Interviewer: The target is 3-phospho-D-glycerate guanylyltransferase from Sphingomonadaceae, with this sequence: MRCWIVIPVKAPQLCKTRLSPVLGEDERQKLVATMLRQTVSAAQAVAGREQVLLLGPSRHGLAEDIPLLTDPGRGLNVALISARDAAIGEGVDRLLILSADLPLIEPDDVTALLNLPRDGIAVAPDHAGTGTNALLLPLPGAAEFRFHYGEGSFAAHEAEAERLGLPFRSVQRPGLELDIDRPEELALWRRG

The binder is a 119-residue nanobody that starts as: EVQLVESGGGLVKPGGSLRLSCAASGFTSMRGAMAWFRQAPGKEREFVSKIYSGGEIEYADSVKGRFTISRDNAKNSLYLQMNSLRAEDTAVYYCARERYTPNGTYYIWGQGTLVTVSS

Folding the sequences together gives this model.
């Protein structure tokens, strides 16, 4: 059984624009790089290094041996279609899409996701309960899954599981719940 | 190893139609995304159309509405129906399959089939 953990990344200068009121561009880029390294490290501690891949335009200064899936530059949902198909084409049985914005993520959070039953789709929502911080897909059973990253993605992804007739599970863990997108989330993280 | 063999090219008059086929063989030959590209004399190879495992389809703007990509997984075959052909569609057409390695994505290419649109 083969699993890929795919971590989407954007060009650093395009990240976290909602933090611009409280962080300059250099500070935003450092925050993004820090969270990305933490997320990659947590994923690699559970899955083999070859099973953790970046999806994006570049490795953003991470090690040259980290696998990279090329983002065609037409938005996250389009890039994820390519990643899903790469996984299917290489015989991967499970695909975990994992946000890079999770400053509290730990290896146990990744283990908890990968220990879920193999027959269904799982989503870890954000702290508001409306977004998607992790998405787990069985392959090739979810080959027709439509990615709805954006506002309201939790509900849209739940509806996709229903449309495909696949079991759906929600996963709530502190390390998967807190993502940093707005000043209030940054303040929460900094207080500890 | 994946092998791709195109067929169906030929000479056709403007406004005509032609159907290209690509026979795929080898490990995981039809499990991933499949695509058509073309290369006119003296020009760079350009994207024409792509079909994903989930059924999503992409077309270059220059061929939308005239070309239709399809696949038959039981026959390990990819097709391109080309209608309303124009002189600018003259090119060698290549079947392609995406492959992934840890260092990036590349295409496995067929040998190509020539389409000439001419009066």
């Amino acid at each position: 059984m083969r699993c890929w953990i795919v971590i989407p990344v954007k060009a650093p200068q395009l990240c976290k624009t909602r933090l611009s009121p409280v962080l300059g561009e250099d500070e935003r880029q450092k925050l993004v790089a820090t969270m990305l390294r933490q997320t990659v490290s947590a994923a690699q501690a559970v899955a083999g290094r070859e099973q953790v891949l970046l999806l994006g335009p570049s490795r953003h200064g991470l090690a040259e041996d980290i696998p990279l899936l090329t983002d065609p530059g037409r938005g996250l949902n389009v890039a994820l279609i390519s990643a899903r198909d790469a996984a299917i084409g290489e015989g991967v049985d499970r695909l975990l899409i994992l946000s890079a914005d999770l400053p509290l993520i730990e290896p146990d959070d990744v283990t908890a996701l990968l220990n879920l039953p193999r027959d269904g789709i799982a989503v870890a929502p954000d702290h508001a309960g409306t977004g998607t911080n992790a998405l787990l897909l069985p392959l090739p059973g979810a080959a027709e899954f439509r990615f709805h990253y954006g506002e309201g993605s939790f509900a849209a992804h739940e509806a996709e599981a229903e449309r495909l007739g696949l079991p759906f599970r929600s996963v709530q863990r502190p390390g998967l719940e807190l993502d940093i997108d707005r000043p209030e989330e940054l303040a929460l993280w900094r207080r500890g | 190893e994946v092998q791709l063999v195109e067929s169906g090219g030929g000479l056709v008059k403007p406004g005509g139609s032609l159907r290209l086929s690509c026979a795929a063989s080898g490990f995981t030959s039809m499990r991933g995304a499949m695509a058509w590209f073309r290369q006119a004399p003296g020009k760079e190879r350009e994207f024409v159309s792509k079909i994903y495992s989930g059924g999503e389809i992409e077309y270059a703007d220059s061929v939308k509405g005239r070309f239709t990509i399809s696949r038959d997984n039981a026959k390990n075959s990819l097709y391109l129906q080309m209608n309303s052909l124009r002189a600018e569609d003259t090119a060698v057409y290549y079947c392609a399959r995406e492959r992934y390695t840890p260092n990036g994505t590349y295409y496995i290419w067929g040998q190509g089939t020539l389409v000439t649109v001419s009066s």

Where does it sit?

Designer: Against a target helix carrying D85 and E90, and the neighbouring strands and loops around W4, L53 and L69. Numbering runs sequentially along each chain, without an antibody scheme. All structures and binding outcomes here are computed, not measured.

Interviewer: Binder E56, in CDR2, lies against target I81 and forms a salt bridge with R84, close to the like-charged D85. Does the E56N design hold the target as well as our first reference, the starting sequence?

Designer: No, it is predicted to hold far less well, and no reliable pose emerges. Asparagine removes the repulsion from D85, but losing the charge pair with R84 probably matters more.

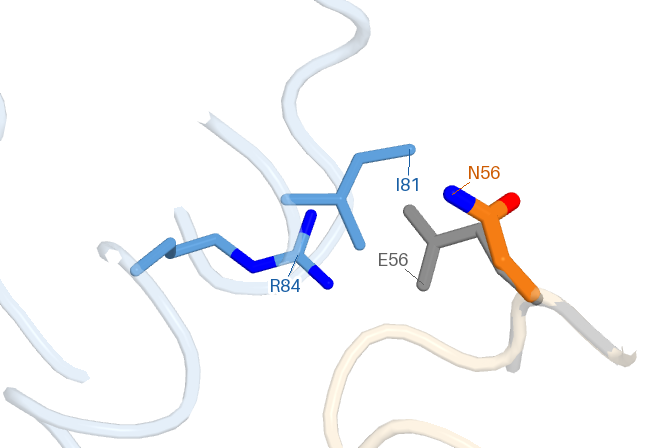
E56N overlaid on the reference pose near target I81 and R84, with the old side chain gray, the new one orange and target residues blue. Only one of the repeated predictions is pictured each time, with dashes for its possible hydrogen bonds; the text goes by what most predictions agree on, which may be fewer bonds.

Interviewer: Does E56W, replacing that same glutamate, strengthen binding?

Designer: No, predicted binding gets far weaker, and the binder's placement is uncertain. A large aromatic surface apparently cannot stand in for the negative charge beside target R84.

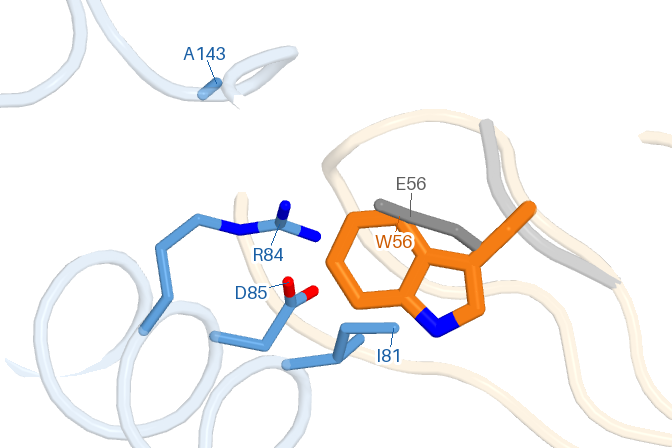
E56W overlaid on the reference pose, with target I81, R84, D85 and A143.

Interviewer: Binder S53 hydrogen-bonds to target D85 through both backbone and side chain. My colleague thinks S53G binds more poorly. Is that true?

Designer: Yes, the prediction agrees, though it gives no dependable pose. Glycine removes the hydroxyl and adds flexibility, and either could unsettle CDR2.

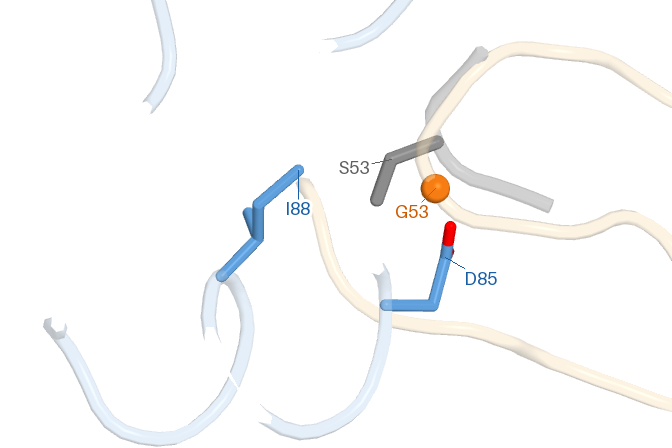
S53G overlaid on the reference pose, with target D85 and I88.

Interviewer: Binder P102, in CDR3, rests on target P67, while its backbone hydrogen-bonds to R59 and L68. Does P102V cost us anything?

Designer: No, predicted binding holds about level. Valine loses those bonds but meets target L53, P67 and L69, while binder Y100 shifts toward target T70 and S82. The new hydrophobic contacts may offset the losses. The reference keeps proline.

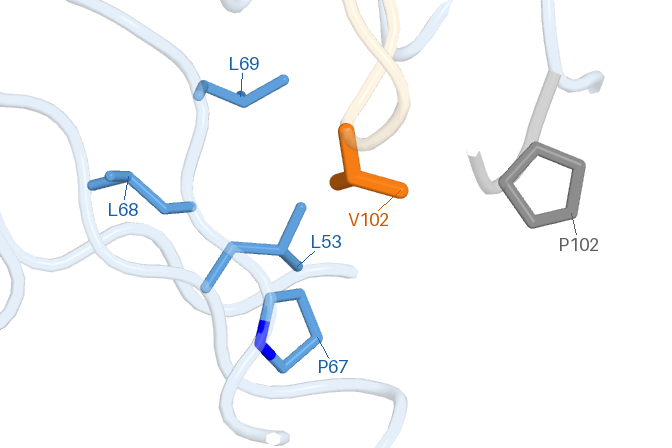
P102V with the old binder overlaid on the new pose, beside target L53, P67, L68 and L69.

Interviewer: Binder T101 has no consistent contact with the target. Would T101N be a gain or a loss?

Designer: A predicted gain, and it becomes the reference. Asparagine makes no lasting contact either. Elsewhere, binder S29 gains a hydrogen bond to the target's I88 backbone, and binder A33 loses one to D85. The contacts don't readily explain the gain.

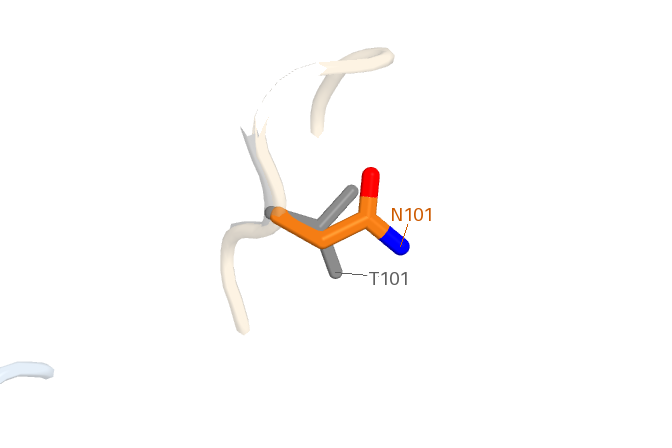
T101N, with no target residue near enough to draw.

Interviewer: Binder P102 still rests on target P67. Could P102Y cost the binder some grip?

Designer: Yes, the modelled grip loosens. Tyrosine keeps the P67 contact and both backbone bonds, but binder S29 loses its bond as A33 regains its own. Since valine is tolerated in the starting design, bulk may be the difficulty.

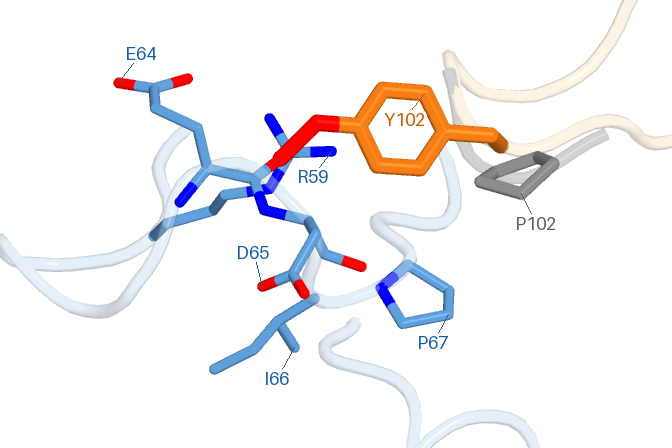
P102Y among target R59, E64, D65, I66 and P67.

Interviewer: Binder E56 pairs with target R84, and binder R99 with target E90. Does E56N+R99G hold on as well as the reference?

Designer: No, it is expected to hold far less well, with no trustworthy pose. Removing two salt bridges is a plausible cause, but E56N is already damaging alone, so R99G's share is unknown.

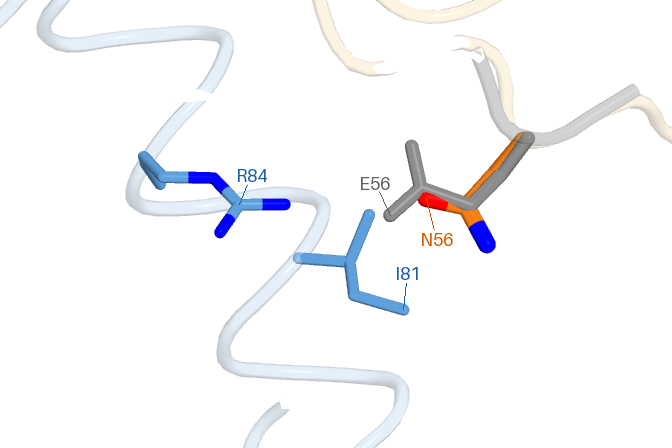
E56N from the paired replacement, with target I81 and R84.

Interviewer: In CDR1, binder T28 touches target E90, and binder A33 touches D85. Does T28K+A33V strengthen binding?

Designer: Yes, predicted binding is far stronger, and both join the reference. K28 only grazes target G91, while V33 stays against D85. Binder S53 now presses on D85, and binder Y100 and N103 gain hydrogen bonds to the target's L68 backbone and R59, respectively. Binder Y52 and E56 lose their packing on the helix. The binder may be seating itself better, but neither replacement can be credited alone.

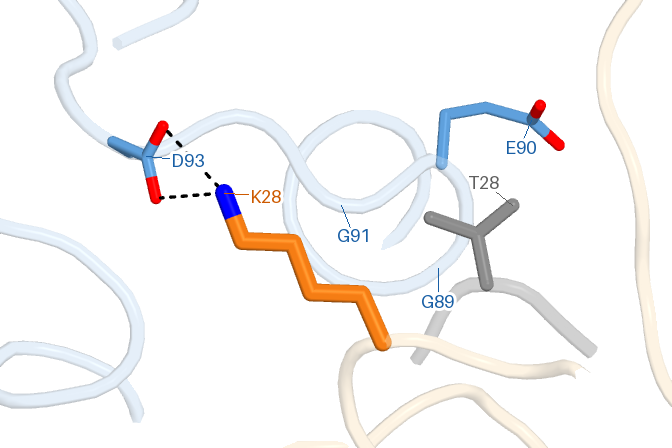
T28K beside target G89, E90, G91 and D93.

Interviewer: Binder T105, in CDR3, makes no regular target contact. My colleague expects T105L to bind more poorly. Do you agree?

Designer: No, it is predicted to bind more strongly, and it is carried forward. Leucine reaches target L69, probably extending the hydrophobic patch that binder Y100 covers. Binder K28 and S29 also settle against target E90 and G89.

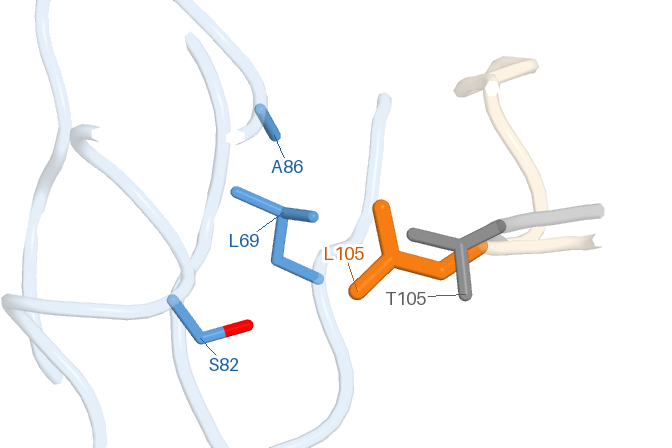
T105L with target L69, S82 and A86.

Interviewer: Binder S29 sits against target G89 and hydrogen-bonds to the I88 backbone. Does S29W cost anything?

Designer: Yes, a great deal of predicted binding. Tryptophan trades those contacts for target P140. Binder E56 and E58 regain salt bridges, but Y100 loses its bond to target L68. The end of this helix seems to suit a small hydrogen-bond donor.

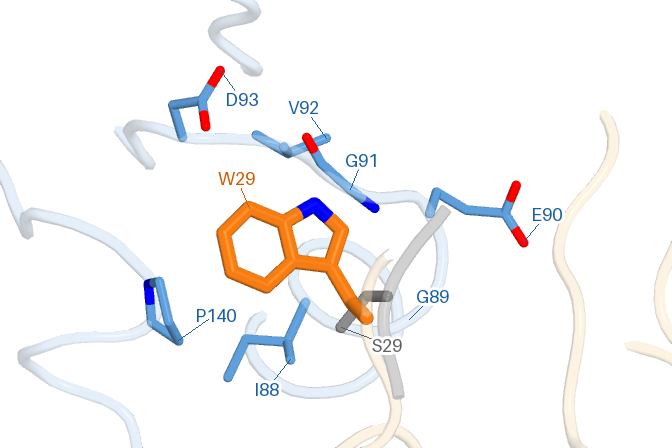
S29W with target I88 through D93, and P140.

Interviewer: Binder Y100 nestles among target W4, L53, L69 and E90. Its hydroxyl bonds to the L68 backbone, and its own backbone to E90. Would Y100D be a gain or a loss?

Designer: A large predicted loss, leaving the pose unresolved. Aspartate would put a short, charged group into a mostly hydrophobic pocket beside the acidic E90, which is probably costly.

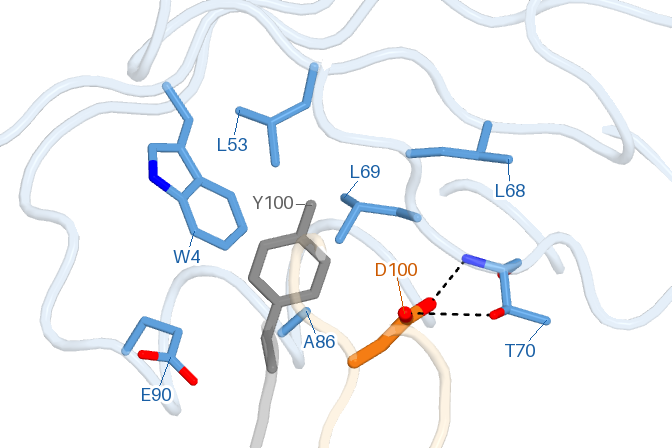
Y100D with target W4, L53, L68, L69 and E90.

Interviewer: Could Y100L, in that same pocket, cost the binder some grip?

Designer: Yes, the computed grip loosens greatly, again without a credible pose. Hydrophobicity alone seems insufficient, since leucine lacks tyrosine's ring, reach and hydroxyl.

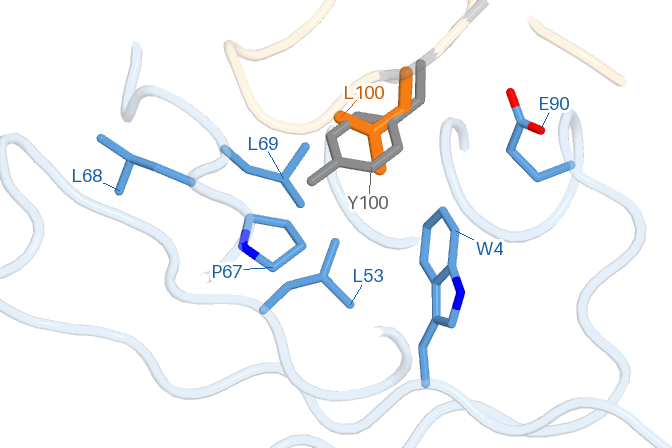
Y100L with target W4, L53, P67, L68, L69 and E90.

Interviewer: Binder G104 just brushes target L68, and binder L105 leans on L69. Does G104K+L105G hold on as well as the reference?

Designer: No, its predicted hold is far weaker, and its placement is unclear. Glycine removes the leucine's contact surface, and lysine may crowd the loop, but their effects can't be separated.

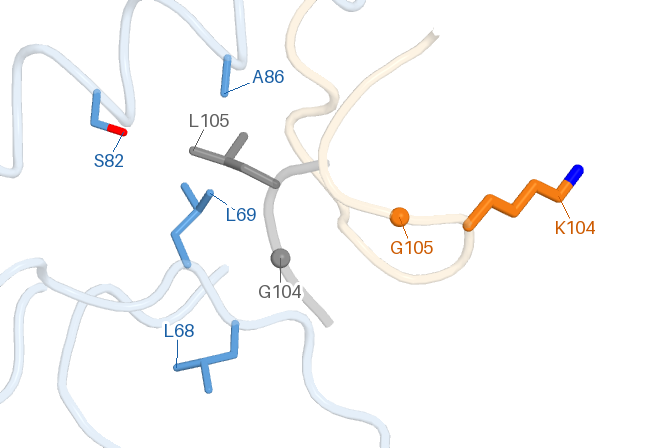
G104K+L105G overlaid on the reference pose, with target L68, L69, S82 and A86.

Interviewer: Binder E98, also in CDR3, has no stable partner on the target. Does E98D strengthen binding?

Designer: No, predicted binding gets weaker. Aspartate finds no partner either, and binder L105 adds a contact with target A86, so the contacts don't explain the decline. The shorter side chain might support the loop differently.

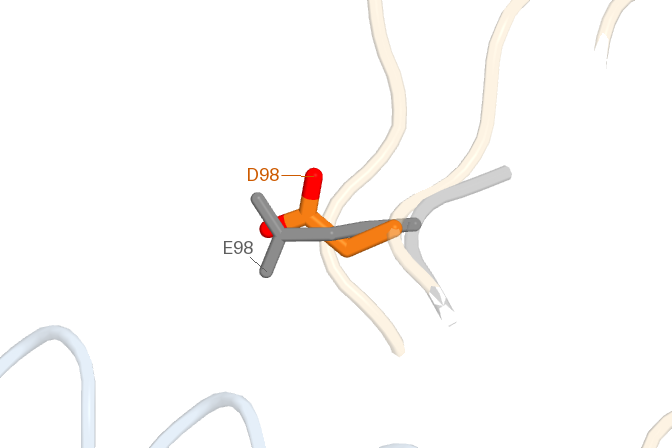
E98D, with no target residue near enough to draw.

Interviewer: Binder S53 now lies against target D85 and I88, with a backbone bond to D85, while binder P102 meets R59, P67 and L68. Is my colleague right that S53G+P102A binds more poorly?

Designer: Yes, far more poorly in the prediction, with no well-defined pose. Both loops may become more flexible. S53G alone hurts the starting design, but alanine's contribution isn't isolated.

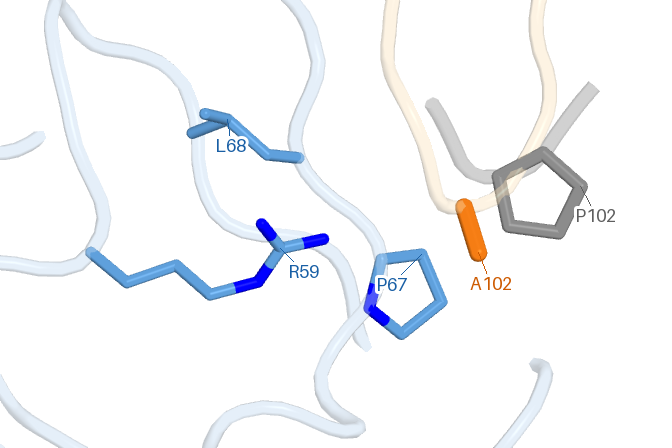
P102A with target R59, P67 and L68.

Interviewer: Which design comes out best overall?

Designer: T28K+A33V+T101N+T105L, which has a confidently modelled interface and is predicted to bind far better than the start: EVQLVESGGGLVKPGGSLRLSCAASGFKSMRGVMAWFRQAPGKEREFVSKIYSGGEIEYADSVKGRFTISRDNAKNSLYLQMNSLRAEDTAVYYCARERYNPNGLYYIWGQGTLVTVSS

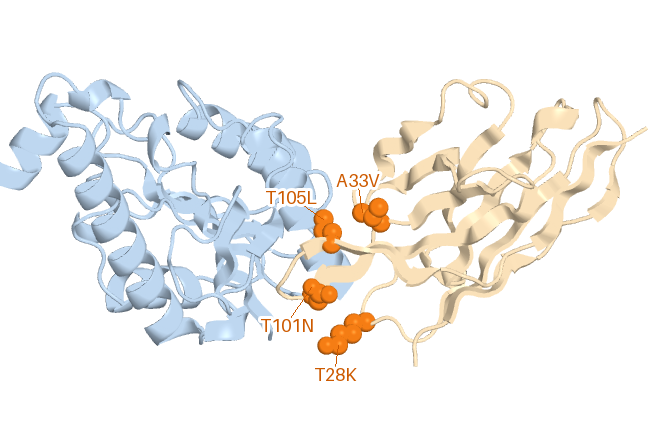
The whole final complex, with the target pale blue, the binder pale orange and side chains that differ from the start as orange spheres.

Interviewer: What does this target want from a binder?

Designer: The predictions favor a CDR3 built around tyrosine at 100, filling the pocket of target W4, L53 and L69, with leucine at 105 adding hydrophobic cover. Binder P102 and N103 supply hydrogen bonds around target L68 and R59, while binder R97 and R99 engage G89 and E90. Asparagine at 101 and glutamate at 98 are preferred despite lacking steady contacts.

Along the target helix, they favor small, polar serines at binder positions 29 and 53, with K28 and V33 supported as a pair. Binder E56 matters in the starting design, although its salt bridge is absent from the final interface.

They argue against aspartate or leucine at 100, bulky aromatics at 29, 56 or 102, asparagine at 56, and glycine at 53. Glycine at 99 or 105 is suspect too, though each appears only alongside another replacement.